# A minibinder against a HicB family protein

The starting design, a 92-residue minibinder, lay with its second and third helices against a HicB family protein from Candidatus Roizmanbacteria. Helix 2 ran from the target's strands to a neighbouring helix, and helix 3 lay alongside, touching both. All structures and binding effects described here were predicted by computation, not measured in a laboratory.

Target: METRILNYKIVIEKEKDDFVAYCQVLGLSDYGKTIDQALKRMKDLIKFHVELLTDSGYAVPVEKESSTLITSVEIPVSSSIKFSYV

Starting design: MNIEKVLEKLDEYEDEILEVIDKDGKPMNRKSVKVHMELFKKVLDANPSQKQLDKLEEAADYLEEFFSGFPNADKLDDVYDYMYDVVEELKN

Predicted structure:
């Protein structure tokens, strides 16, 4: 049996007392009181969603790894990040 | 069970969920619920196996947990109960 590792990009936004996690490729969101909780709930949601698609014979949307570089730079700015809807 | 009526009722319940999100949620939450409900209805309408029905129960549980942090979560109790009852009826 072969296994494959899927990687999905997750965006997190702070909202009042919550952190909201969003997976754009799958169109899924979840939330938690901490970043770690929001990520854990998102990971569990993605796992459930992918398993149901697979068990039902549907294609799983995946992100291609090859031609996109995501990196980071350190910039001294406000500690908050705000996103507009797209 | 009349699947066409079940799907129509699930569509009505989806609208109720979206109204709660429109009050207290974000556009991302709207999309996520639509994705969740679309898959639930699609699997339900495709003569699901017992293994798929177990997953659909999990889908109903997830939805209830998702809204447990919302101020008006009790307004959706009928939705979760209906989803669970439909799945339970197909399992038996």
């Amino acid at each position: 049996m072969e296994t494959r590792i899927l990687n999905y990009k997750i965006v997190i936004e702070k909202e009042k007392d919550d952190f909201v996690a969003y997976c754009q490729v799958l169109g899924l969101s979840d939330y938690g009181k901490t970043i770690d909780q929001a990520l854990k709930r998102m990971k569990d949601l993605i796992k459930f969603h992918v398993e149901l698609l697979t068990d039902s014979g549907y294609a799983v949307p995946v992100e291609k790894e090859s031609s996109t570089l995501i990196t980071s730079v350190e910039i001294p700015v406000s500690s908050s990040i705000k996103f507009s809807y797209v | 069970m009349n699947i066409e009526k079940v799907l129509e009722k699930l569509d009505e319940y989806e609208d109720e969920i979206l109204e709660v999100i429109d009050k207290d949620g974000k556009p991302m939450n709207r999309k996520s619920v639509k994705v969740h409900m679309e898959l639930f209805k699609k699997v339900l309408d495709a003569n699901p196996s017992q293994k798929q029905l177990d997953k659909l129960e999990e889908a109903a549980d997830y939805l209830e947990e998702f809204f447990s942090g919302f101020p008006n979560a009790d307004k959706l109790d009928d939705v979760y109960d209906y989803m669970y009852d439909v799945v339970e009826e197909l399992k038996n």

Each trial was compared with the parent sequence, the best design up to that point. Residues are the binder's unless labelled as the target's.

## The two contact helices

Trial 1 combined Ser32Pro + Ala46Gln. Ser32 hydrogen-bonded to the backbone of target Gly27 and Ser29, while loop residue Ala46 grazed target Tyr58. The pair scored far below the parent and gave no reliable pose. Proline lacks a backbone NH and may have distorted helix 2, though neither change was tested alone.

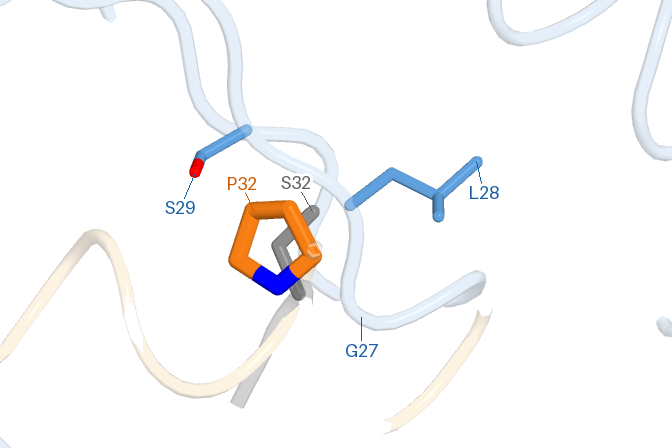
Ser32Pro overlaid on the parent's pose near target Gly27, Leu28 and Ser29, with the old side chain gray, the new one orange and target residues blue. Only one of the repeated predictions is pictured each time, with dashes for its possible hydrogen bonds; the description keeps to bonds found in a majority of the models.

Trial 2, Glu58Asp, shortened a helix 3 side chain that rested on target Phe48. It underperformed in silico, and its placement was uncertain. Aspartate keeps the charge but probably offers the ring less nonpolar surface, and it is less suited to helices.

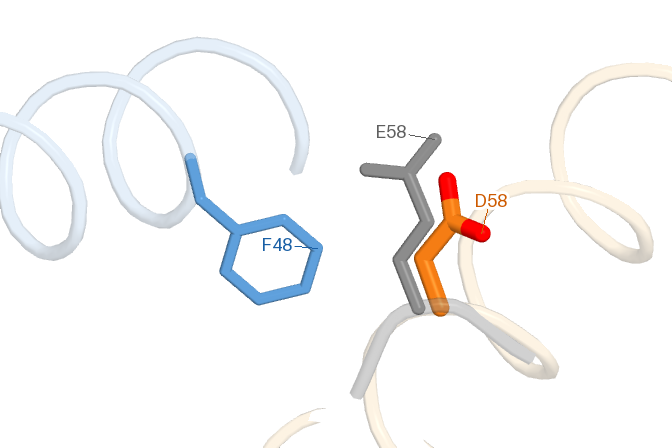
Glu58Asp beside target Phe48.

In trial 3, Val43Met replaced a helix 2 residue packed against target Leu52. The modelled interface deteriorated sharply, leaving no dependable pose. The longer methionine may have overfilled a space suited to valine.

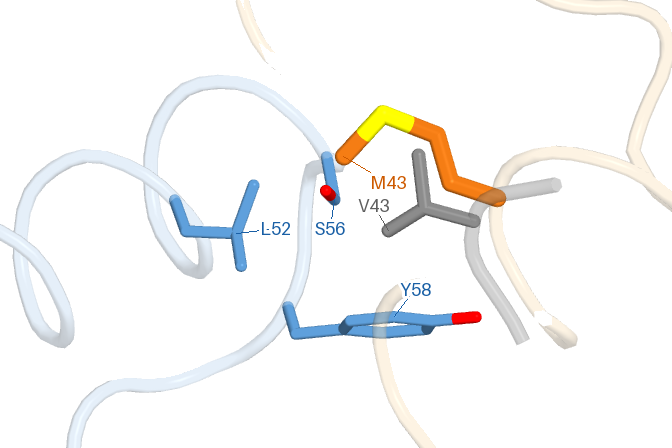
Val43Met with target Leu52, Ser56 and Tyr58.

Trial 4 tested Gln52His on helix 3, where glutamine hydrogen-bonded to target Ser56. The variant scored well below the parent and could not be placed with confidence. A rigid ring may have been unable to reach the hydroxyl as a flexible chain did.

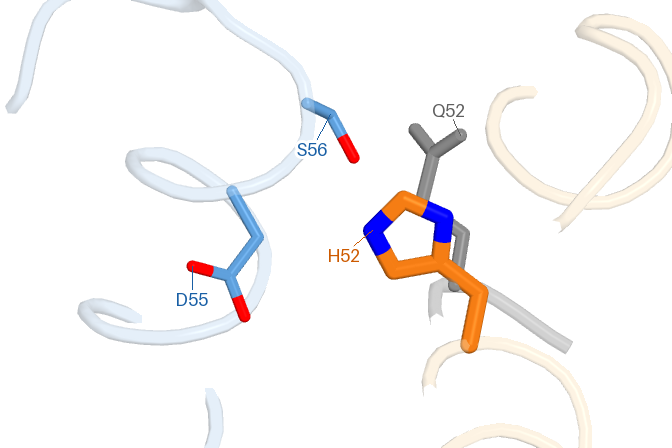
Gln52His near target Asp55 and Ser56.

## Along helix 3

Phe66 lay against target Asp30 and Tyr31, with its backbone hydrogen-bonded to the latter. Trial 5 made Phe66His, which was computed to be strongly unfavorable. No trustworthy pose emerged, but a smaller, more polar ring would plausibly pack less well here.

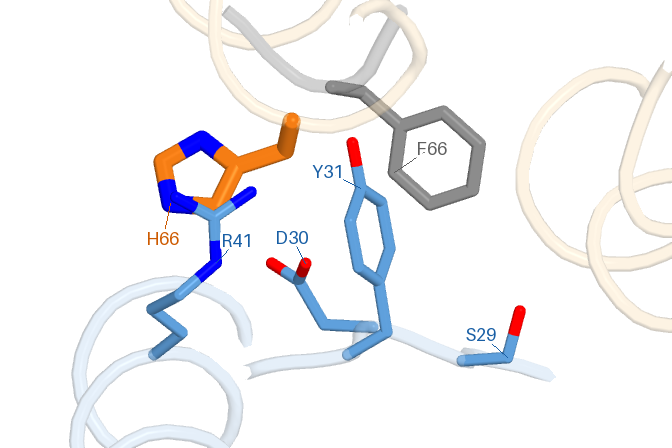
Phe66His overlaid on the parent's pose near target Asp30 and Tyr31.

Trial 6 tried Phe66Ile against the same target residues. It also underperformed badly in silico, without a settled pose. Together, the two results suggested that the site needed phenylalanine's broad, flat, nonpolar face, which neither substitute fully supplied.

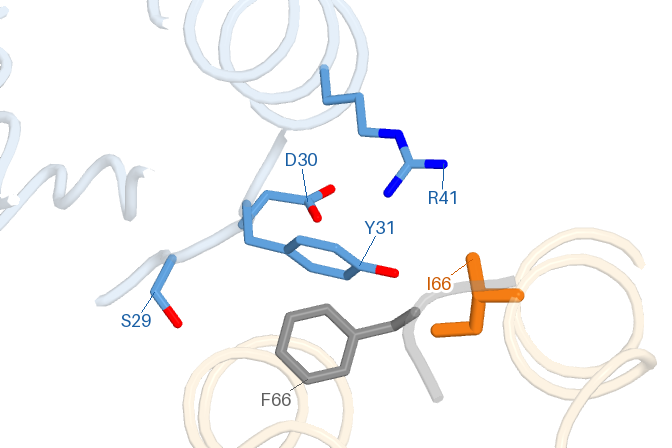
Phe66Ile near target Asp30 and Tyr31.

Trial 7, Leu56Tyr, altered a residue that only brushed target Leu52. The modelled interface deteriorated greatly, and the pose became uncertain. So slight a contact did not explain this; tyrosine may have crowded the binder's own core.

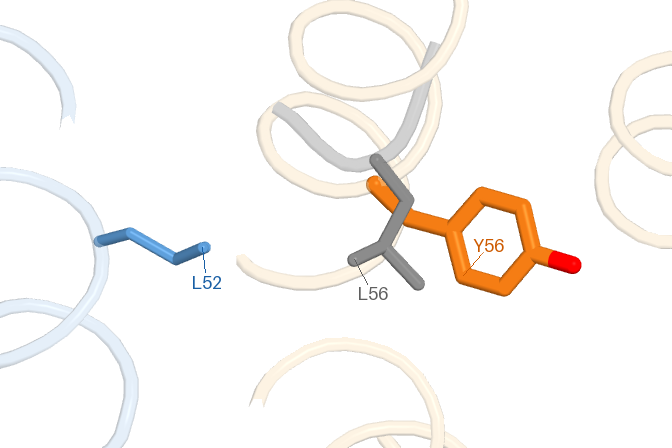
Leu56Tyr beside target Leu52.

Trial 8 returned to the hydrogen bond with target Ser56, through Gln52Glu. It outperformed the parent in silico and was carried forward. Glu52 kept the bond and also packed against the serine, although Leu39 stopped packing on target Tyr58, and Tyr62 on target Asp30. Unlike histidine, glutamate preserves glutamine's shape, and its carboxylate may have accepted the hydroxyl's hydrogen bond more strongly.

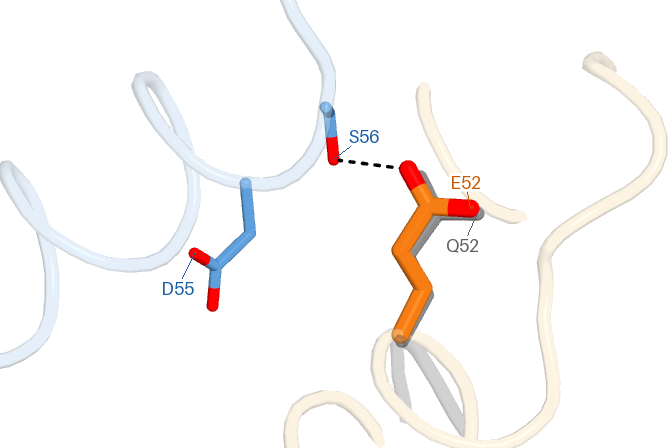
Gln52Glu with target Asp55 and Ser56.

## The centre of the interface

Trial 9 paired Ser32Thr + Tyr62Leu. Ser32 sat tightly against target residues 27–29, while Tyr62 hydrogen-bonded to target Asp30 and touched target Leu45. The combination scored far below the parent. Thr32 still bonded to target Ser29 but lost the backbone bond to target Gly27, and Asn29 lost its bond to target Ser29. Leu62 packed on target Leu45 and Phe48 but had no hydroxyl for the aspartate. Extra packing apparently could not replace these polar links, though either change could have been responsible.

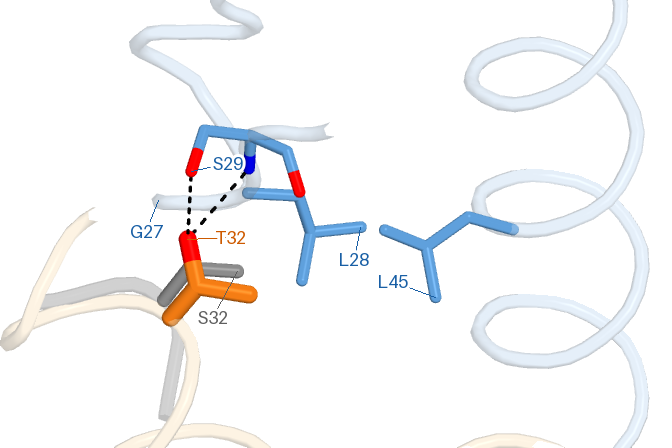
Ser32Thr with target Gly27, Leu28, Ser29 and Leu45.

Trial 10 made Leu39Glu + Lys42Asn on helix 2. Leu39 nestled among target His49, Leu52 and Leu53, and Lys42 leaned on target Tyr58. The pair was computed to be highly unfavorable, with no credible pose. Burying a charge among leucines was a likely cost, but the shorter asparagine may also have contributed.

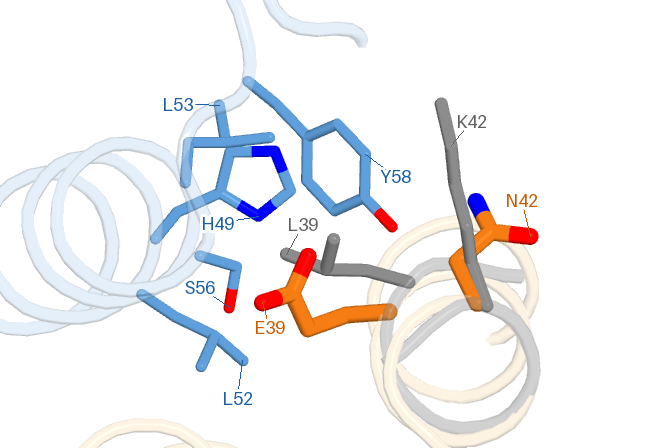
Leu39Glu + Lys42Asn overlaid on the parent's pose near target His49, Leu52, Leu53 and Tyr58.

## The start of helix 2 and the target's strands

Trial 11, Lys31Ala, trimmed a side chain lying over target Gly27. It underperformed heavily in silico and yielded no reliable pose. Glycine leaves the strand's surface open, and alanine was probably too short to cover it.

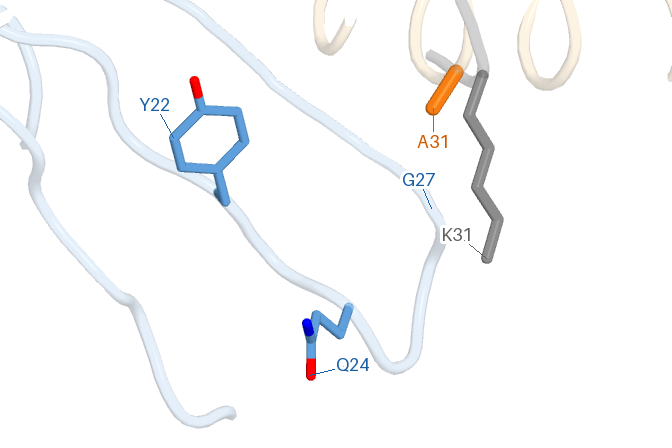
Lys31Ala near target Tyr22, Gln24 and Gly27.

Trial 12 introduced Met28Arg + His36Gln. Met28 packed on target Val20 and Tyr22 and made a backbone hydrogen bond to target Ser29, while His36 barely reached target Phe48. The modelled interface improved, and both changes joined the parent sequence.

Arg28 gave up the valine and serine contacts but stayed on target Tyr22 and formed a salt bridge with target Glu13. Gln36 packed on target Leu28. Elsewhere, Asp24 gained a backbone hydrogen bond to target Lys16 and Leu39 regained target Tyr58, while Glu65 lost its salt bridge to target Arg41. Arginine plausibly suited this acidic patch, but the two changes were never separated.

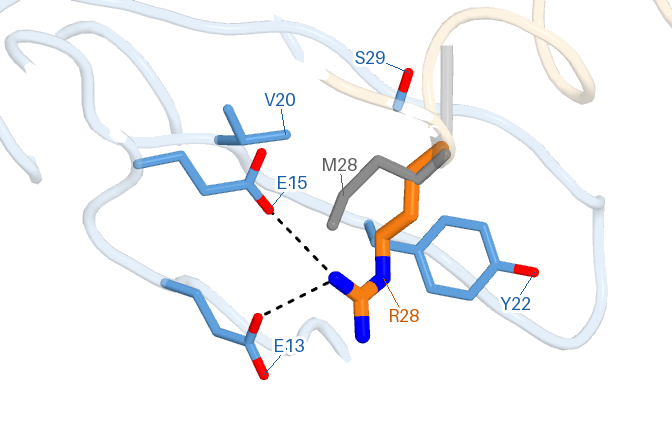
Met28Arg with target Glu13, Glu15, Val20, Tyr22 and Ser29.

In trial 13, Asn29His replaced a residue whose one contact was a hydrogen bond to target Ser29. It scored above the parent and was kept. His29 retained that bond while packing against target Val20, Ser29, Asp30 and Tyr31. Glu65 recovered its salt bridge, although Lys26 and Arg28 lost some packing. The ring probably helped by covering more of the strand surface while remaining polar.

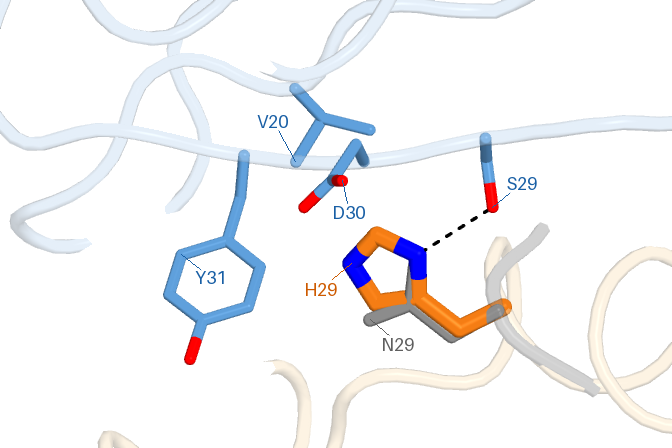
Asn29His with target Val20, Ser29, Asp30 and Tyr31.

## Charged side chains at the edges

Trial 14, Lys31Glu, reversed the charge over target Gly27. It scored about level with the parent and was not adopted. Glu31 still covered the glycine, and it packed on and hydrogen-bonded to target Tyr22. Given the alanine result, length seemed to matter more than charge.

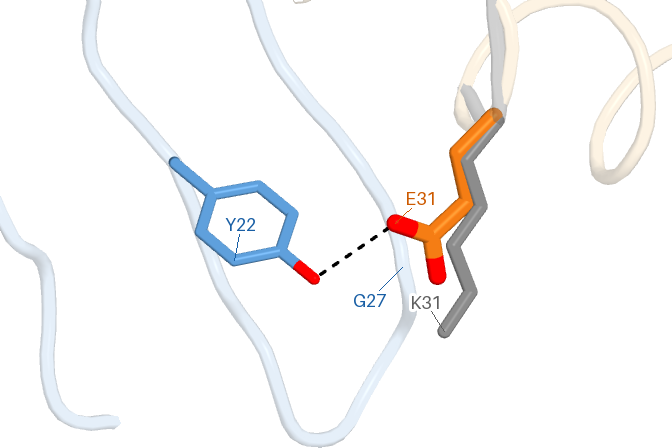
Lys31Glu with target Tyr22 and Gly27.

Trial 15 combined Lys31Arg + Glu58Ile, at the residues touching target Gly27 and Phe48 respectively. The modelled interface was essentially no better or worse, so the parent stayed. Both contacts survived, and Arg31 added hydrogen bonds to target Tyr22 and the backbone of target Gln24. Unless the changes offset each other, position 58 apparently needed nonpolar contact with the ring more than a charge, consistent with the aspartate result.

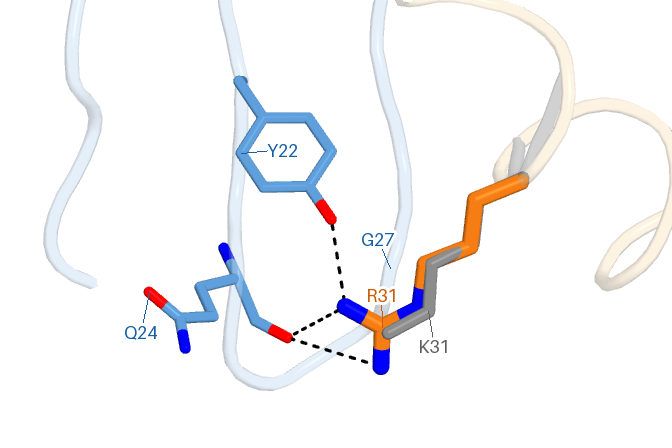
Lys31Arg with target Tyr22, Gln24 and Gly27.

Trial 16, Glu65Leu, replaced the helix 3 salt-bridge partner of target Arg41. It was computed to be roughly neutral and was not kept. Leu65 only skimmed target Tyr31 and Arg41, and His29 slipped off target Val20. The bridge probably contributed little, as is common for ion pairs exposed to water.

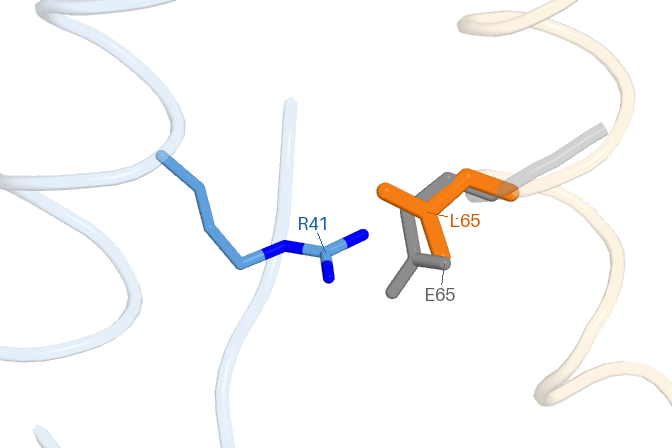
Glu65Leu beside target Arg41.

## The resulting interface

The best design came from trial 13 and carried Met28Arg + Asn29His + His36Gln + Gln52Glu. It scored far above the starting design, with a confidently predicted interface.

Final design: MNIEKVLEKLDEYEDEILEVIDKDGKPRHRKSVKVQMELFKKVLDANPSQKELDKLEEAADYLEEFFSGFPNADKLDDVYDYMYDVVEELKN

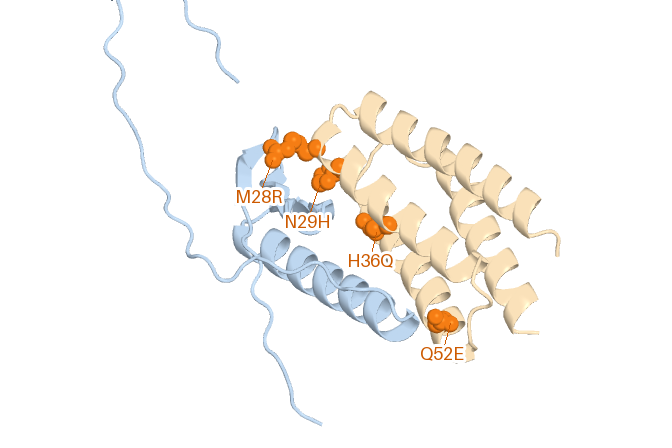
The final complex, with the target pale blue, the binder pale orange and side chains that differ from the start as orange spheres.

## What the predictions favor

Along the target's strands, the predictions favored histidine at binder position 29, a long side chain of either charge at 31, and phenylalanine at 66. Ser32 and Tyr62 looked worth keeping, and Arg28 with Gln36 worth adopting, though the evidence for these came from paired changes.

Against the target's helix, the favored arrangement had compact hydrophobic residues at 39 and 43, glutamate at 52 to meet target Ser56, and enough nonpolar surface at 58 to rest on target Phe48. The charge at 65 appeared dispensable.

The predictions argued against shortening 31 or 58, methionine at 43, histidine at 52, tyrosine at 56, and histidine or isoleucine at 66. Proline at 32 and a charge at 39 were also suspect. Overall, they favored close packing with preserved hydrogen bonds, while extra polar contacts at the edge did not guarantee a gain.